Client: A phenylalanine sits in the loop at the very start of my target, 8-oxo-dGTP diphosphatase from Halobacteria, and I have a 76-residue minibinder modelled against it.

Target sequence: MDEFAYVVNVDVAVHRDDEYLFIERGADEEHAAGLLGFPGGKLESDPGTADAIEATAIREVEEEVGVVVESPSYVHSSTFTADEGTTCLNVLTRVAYVEGRARPCAGEEVDAVHWLTPSELAGLDGVPSFTRTYLERVEADRDAATEA

Starting binder: GSYTLSPSFSIDIKKVVVVPENMKDFKKGKADEVLVLFIDENGKSYLLQADKDGDEFKASFEDKDGNKLSVDVVRH

Here is the predicted structure of the unmutated complex.
């Protein structure tokens, strides 16, 4: 049993005050097509660096939505089984917005980007339950960090 | 075949996972290398590249503070 071998995805909750950056995935995406979620992507090898999760988060946000962020922090990880039985680990991170105009970037399968508050997200229909769960985890992590 | 993961670490690690470049090749024993991701108690990650040597992949890492991470991934 290879219960420790995963495809690793990194999700990035970019926050600006009480808003978070969400994307709508393109209809032809392999995963989460047409669904609202956080920007992110697959962990791939980075040359000679520690903080591979951080590096992936920074790269994917800039590539997908054109936003600059610094020093993402770990929130949570969870496993799931993707299409065709592939075992995956999702690593959820959060990071403060630094600069850039959030937009779908060229060559990506991102249809739209949105800055939304948790209240606004709660008022939308069709948001995947995992997106709501991830936001709840990010909110809890931010609250815990403030109380420390 | 199946694999055994044998990590060793001098700091508190909460998760160690193998990250194959190609999952099917890895499961069939055809991978030439794998990545191994360590996540410590604070969420800091360390990504090691382990090259195949016979029936196993091995990697080690030591940071400037003398913290050590290593792993053997052995196919049976």
């Amino acid at each position: 049993m290879d219960e420790f071998a995963y495809v690793v995805n990194v999700d990035v909750a970019v926050h600006r005050d009480d808003e978070y950056l969400f994307i709508e995935r393109g209809a032809d995406e392999e995963h989460a097509a047409g669904l609202l979620g956080f920007p992110g992507g697959k962990l791939e090898s980075d040359p000679g660096t520690a903080d591979a999760i951080e590096a992936t988060a920074i790269r994917e946000v800039e590539e997908e939505v054109g936003v600059v962020v610094e020093s993402p922090s770990y929130v949570h990880s969870s496993t799931f089984t993707a299409d065709e039985g592939t075992t995956c680990l999702n690593v959820l991170t959060r990071v403060a917005y630094v600069e850039g105009r959030a937009r779908p970037c060229a060559g990506e399968e991102v249809d739209a980007v949105h800055w939304l508050t948790p209240s606004e997200l709660a008022g939308l229909d069709g948001v995947p339950s995992f997106t709501r769960t991830y936001l709840e985890r990010v909110e809890a992590d931010r609250d815990a960090a403030t109380e420390a | 075949g199946s694999y055994t993961l044998s990590p060793s670490f001098s700091i508190d690690i909460k998760k160690v996972v193998v990250v194959p470049e190609n999952m099917k090749d890895f499961k069939k024993g055809k991978a030439d290398e794998v990545l191994v991701l360590f996540i410590d108690e604070n969420g800091k990650s360390y990504l090691l590249q382990a090259d195949k040597d016979g029936d196993e992949f091995k990697a080690s890492f030591e940071d400037k503070d003398g913290n050590k991470l290593s792993v053997d991934v052995v196919r049976h």

Consultant: That is the target's Phe4. Binder strand 2 pairs with the backbone there and at Tyr6, while strand 4 meets target residues 51 to 53. Every structure and outcome here is a prediction, and nothing rests on binding measurements.

Client: Take K14R/L37Y/S45F. Binder Lys14 touches the target's Tyr74, and Leu37 its Val8, Leu43 and Ile53. Binder Ser45 hydrogen-bonds to the target backbone from Asp51 to Ile53.

Consultant: It is far inferior to the start by the score, with no reliable placement on the target. Two new rings may crowd the Ile53 region, though no single substitution can be blamed.

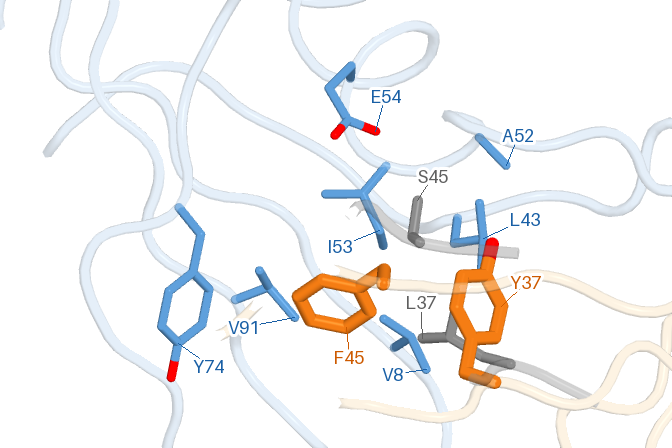
S45F and L37Y near target Leu43, Ala52 and Ile53, with old side chains gray, new ones orange and target residues blue. Dashes in these pictures mark polar contacts in a single prediction; only those that persist from model to model count as bonds in the text.

Client: What about S2E/L5F/M23A? Binder Ser2 grazes the target's Asp2, Leu5 rests on its Phe4, and Met23 on its Ala5 and Tyr6.

Consultant: The modelled interface deteriorates. The binder shifts, Glu2 and Phe5 find no lasting partner, and Ala23 only brushes target Thr87. Binder Lys44 gains a salt bridge to target Asp51, which apparently cannot offset strand 1 letting go.

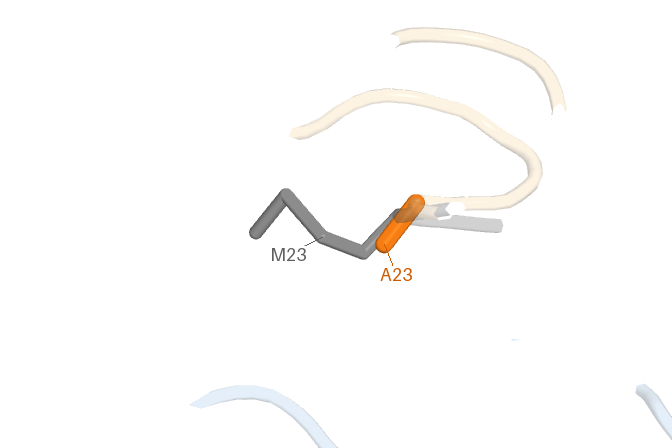
M23A, with the old and new binders superimposed.

Client: And S45H alone, replacing the strand 4 serine that bonds to the target backbone?

Consultant: By the score, it is inferior. His45 still touches target Ile53 and hydrogen-bonds to Glu54, but the backbone bonds vanish. A small hydroxyl probably nestles against the main chain where a ring cannot.

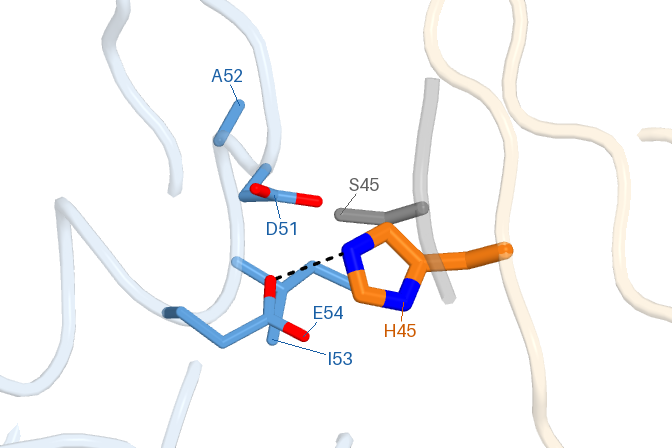
S45H beside target Asp51, Ala52, Ile53 and Glu54.

Client: G43A adds a methyl to a strand 4 glycine that hardly reaches target Tyr74.

Consultant: The modelled interface deteriorates. Ala43 now lies against Tyr74, but binder Ile39 loses that ring, so the methyl may simply displace a better partner.

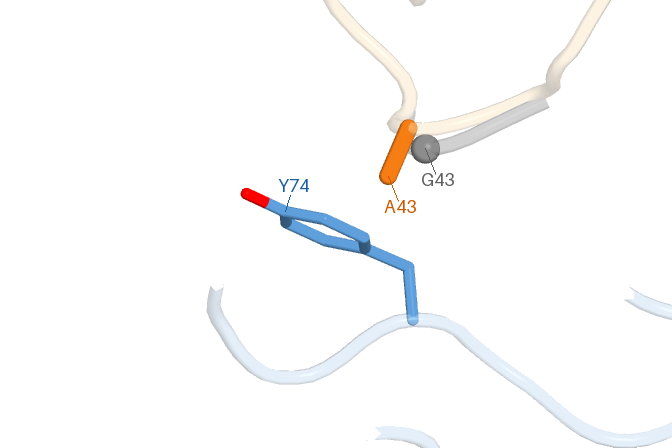
G43A beside target Tyr74.

Client: L37Y/I39F changes strand 3, where Leu37 meets the target's Val8, Leu43 and Ile53, and Ile39 its Tyr74.

Consultant: This design is far inferior by the score, and its docking is too uncertain to read. The patch is hydrophobic, but I suspect it lacks room for these rings.

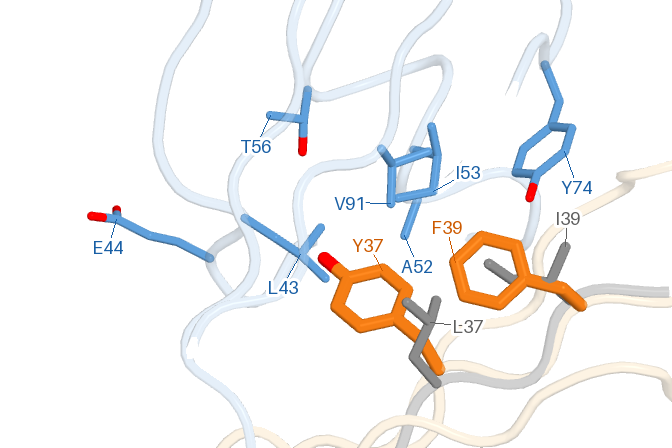
L37Y and I39F overlaid on the earlier pose, near target Leu43, Ile53, Tyr74 and Val91.

Client: How does V18F fare? Binder Val18 pairs with the backbone of target Phe4 and Tyr6, and touches Phe4 and Ala5.

Consultant: It is inferior by the score. Phe18 keeps those contacts, but binder Tyr3 loses its hydrogen bond to target Asp2, and Leu5 leaves Phe4. The extra bulk seems to push strand 1 aside.

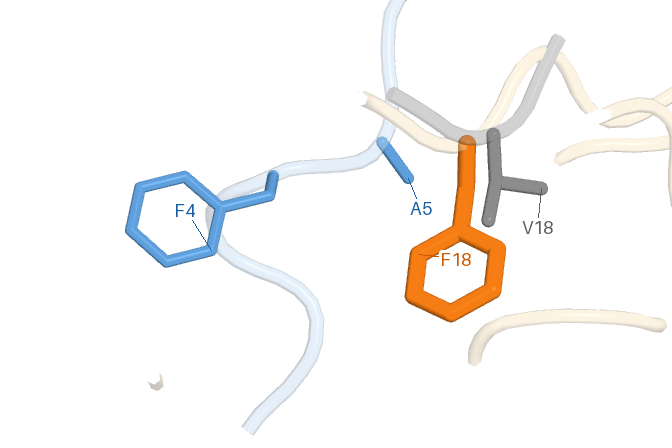
V18F beside target Phe4 and Ala5.

Client: E21D shortens a binder loop residue with no stable target contact.

Consultant: The modelled interface is essentially unchanged, so the starting binder remains the current lead. Asp21 just skims target Lys42, and keeping the charge at a peripheral position probably alters little.

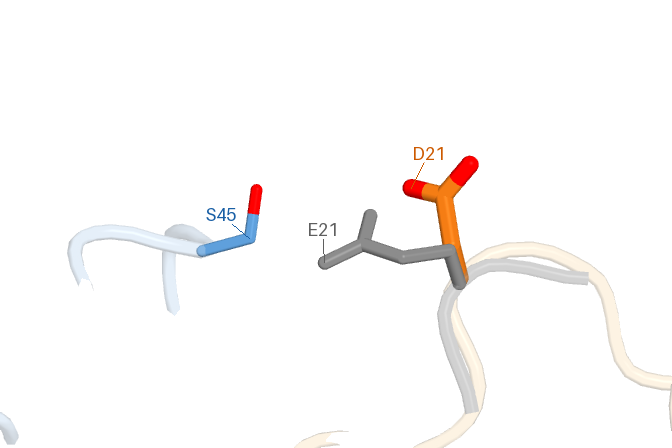
E21D near target Ser45.

Client: Consider Y3V/T4I/P20A. Binder Tyr3 hydrogen-bonds to target Asp2 and lies on Asp2 and Phe4. Thr4 grazes Phe4, and Pro20 rests on target Ala5.

Consultant: The modelled interface deteriorates sharply. The binder moves, Val3 and Ile4 hold nothing steadily, and Ala20 only brushes target Tyr6 and Thr87. Losing the tyrosine's surface, the proline's rigidity, or both could explain it.

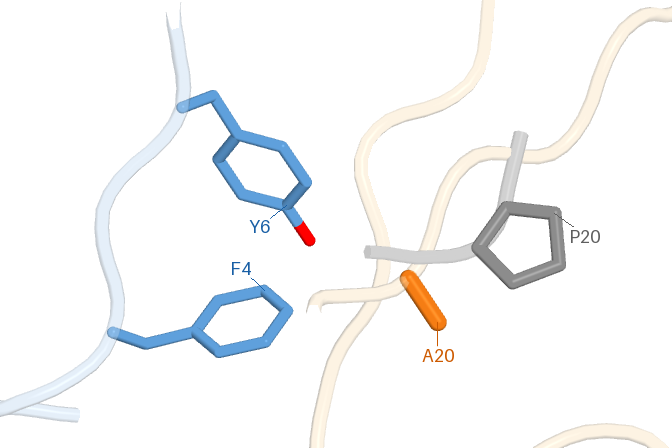
P20A near target Phe4 and Tyr6, with the old and new binders superimposed.

Client: What of L37K/L47F? Binder Leu37 sits among the target's Val8, Leu43 and Ile53, and Leu47 against its Ser45 and Ala52.

Consultant: By the score it is far inferior, and no dependable pose emerges. Burying a charge among hydrophobic side chains is usually costly, though Phe47 may contribute too.

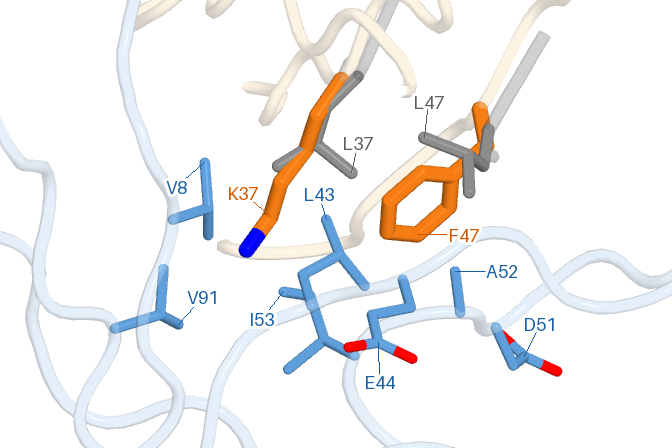
L47F and L37K overlaid on the earlier pose, near target Val8, Leu43, Ala52 and Ile53.

Client: S2E/L37I/L47S replaces those same leucines, plus the binder serine that grazes target Asp2.

Consultant: The modelled interface deteriorates. Glu2 still only grazes Asp2, and Ile37 keeps target Leu43 and Ile53 but misses Val8. Ser47 bonds to the backbone of target Thr49 and Ala50, while binder Ser45 loses its bonds to Asp51 and Ala52. That trade may be a poor one.

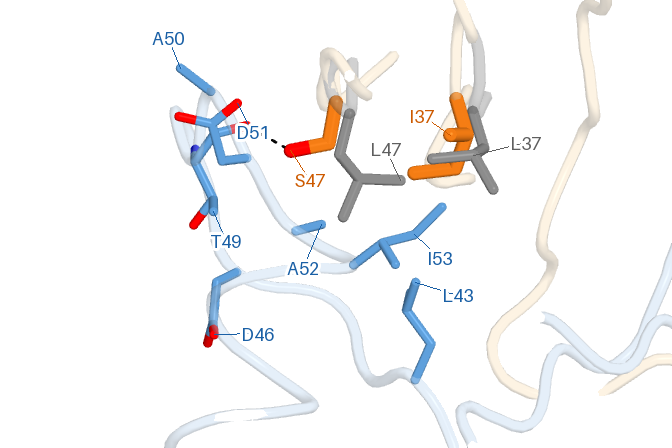
L47S and L37I near target Leu43, Thr49, Ala50, Ala52 and Ile53.

Client: And F26M/G43S/L47M? Binder Phe26, in the helix, touches target Ala5. Gly43 hardly meets target Tyr74, and Leu47 contacts the target's Ser45 and Ala52.

Consultant: It is far inferior by the score, with no trustworthy binding mode. Losing the ring at 26 or filling the space at 43 might be responsible, but this design cannot separate them from Met47.

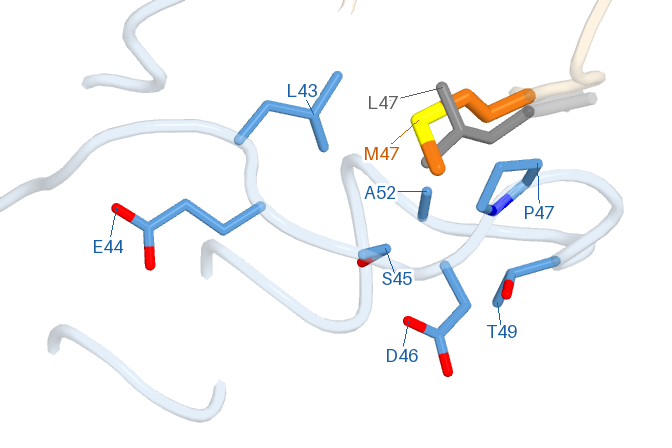
L47M near target Ser45, Pro47, Thr49 and Ala52.

Client: L35N puts a polar side chain on strand 3, where the leucine has no lasting target contact.

Consultant: The modelled interface improves, making this the current lead. Asn35 lightly touches target Pro47, and binder Ile39 gains target Ile53. An amide may suit this edge better than an idle leucine, though the contacts explain little.

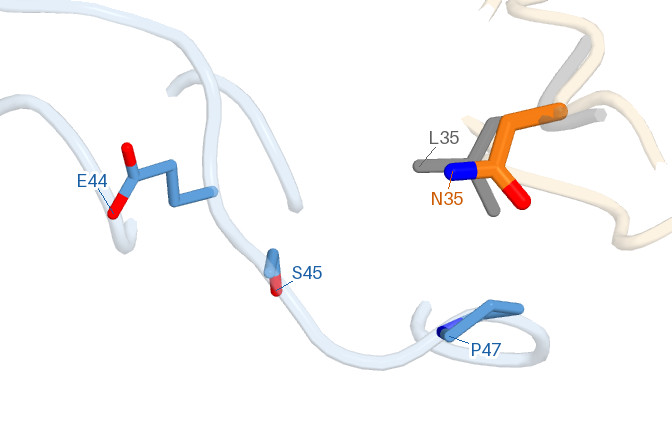
L35N near target Glu44, Ser45 and Pro47.

Client: On that lead, what does F26L do to the helix residue covering target Ala5?

Consultant: The modelled interface deteriorates badly. Leu26 scarcely reaches Ala5. Alanine offers only a methyl, so the binder probably needs the ring's reach, and the ring may also brace the helix.

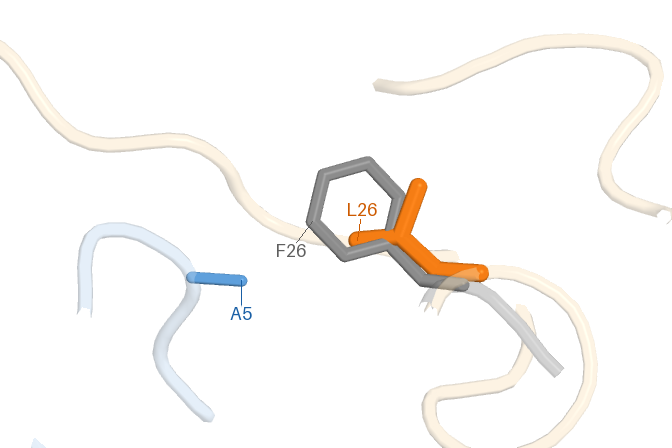
F26L beside target Ala5.

Client: S2I/T4M makes strand 1 more hydrophobic. In the current lead, Ser2 has no steady partner and Thr4 grazes target Phe4.

Consultant: That design is far inferior by the score. Ile2 and Met4 make only glancing contact with target Asp2 and Phe4 respectively. They seem to bury little, but the contacts don't account for so large a drop.

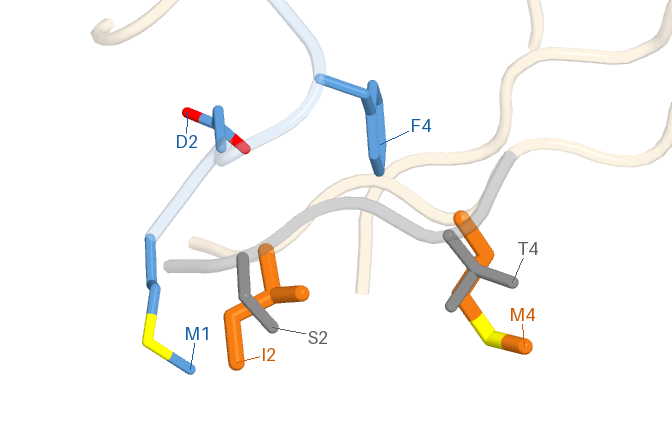
S2I and T4M near target Met1, Asp2 and Phe4.

Client: How about L5M/K58S? Binder Leu5 lies on target Phe4, while Lys58, on strand 5, has no regular target contact.

Consultant: It is superior by the score and becomes the current lead, keeping Asn35. Met5 stays on Phe4, and Ser58 remains out of contact. Flexible methionine may fit the ring better, but either substitution could be responsible.

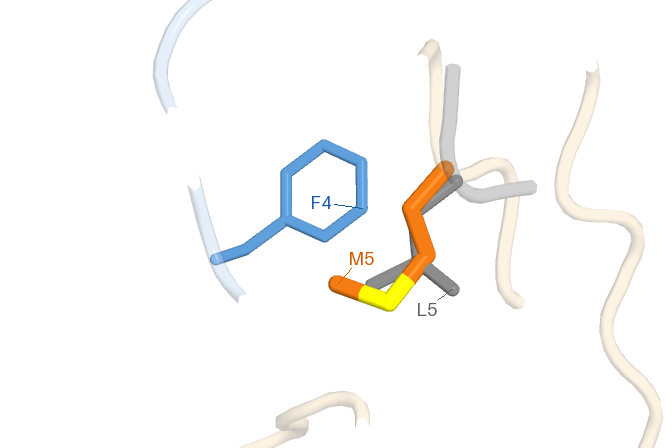
L5M beside target Phe4.

Client: Take K14L/K15L/K27R. Binder Lys14 touches target Tyr74 and Lys15 target Leu89, while Lys27, in the helix, holds nothing steadily.

Consultant: The modelled interface improves, and all three are carried forward. Leu14 keeps Tyr74, Leu15 brushes target Tyr74, Ser77 and Leu89, and Arg27 settles against target Met1. Binder Ile39 trades target Ile53 for Val91. Leucines plausibly suit this largely nonpolar surface better than lysines, though the credit cannot be divided.

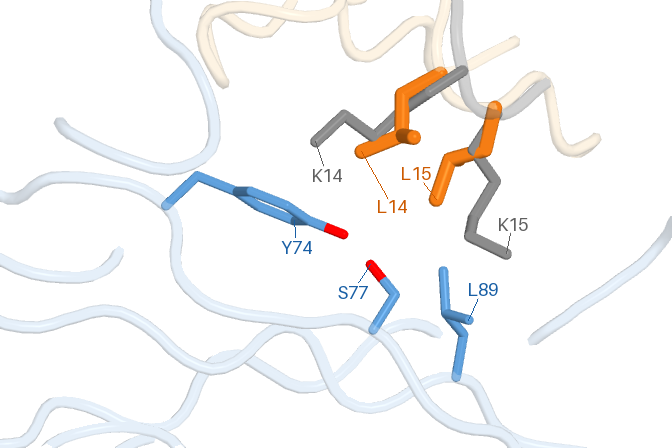
K15L and K14L near target Tyr74, Ser77 and Leu89.

Client: Which design is best overall?

Consultant: That one, carrying L5M/K14L/K15L/K27R/L35N/K58S. It is far superior to the start by the score, and its interface is predicted with confidence.

Final binder: GSYTMSPSFSIDILLVVVVPENMKDFRKGKADEVNVLFIDENGKSYLLQADKDGDEFSASFEDKDGNKLSVDVVRH

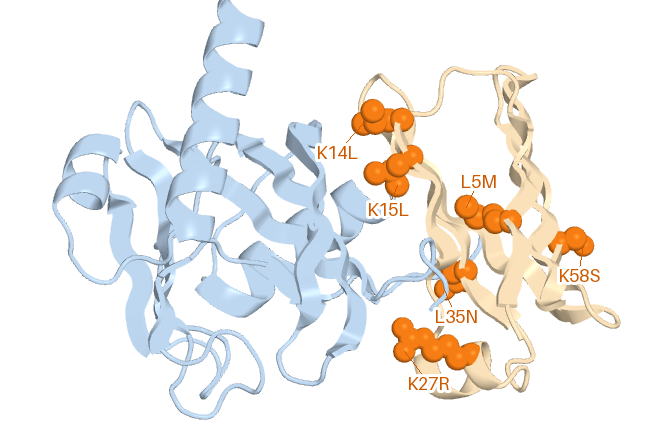
The final complex, with the target pale blue, the binder pale orange and side chains that differ from the start as orange spheres.

Client: So what does this target want from a binder?

Consultant: The predictions favor two stretches of backbone hydrogen bonding with hydrophobic packing between them. At the target's Phe4, Ala5 and Tyr6, they favor a compact Val18 for pairing and an aromatic Phe26 over Ala5, flanked by binder Tyr3, Met5, Pro20 and Met23. At the target's Asp51 to Ile53, they favor a small hydroxyl at binder position 45, with Leu47 alongside.

In between, the best model uses aliphatic side chains: Leu37 against the target's Val8, Leu43 and Ile53, and Leu14 and Ile39 against its Tyr74. Glycine is preferred at binder position 43, and asparagine at the edge position 35.

The predictions argue against rings at binder positions 18 and 45, a methyl at 43, and leucine at 26. Less certainly, since these come only in combinations, they discourage rings or charge at 37 and added hydrophobic bulk at 2 and 4.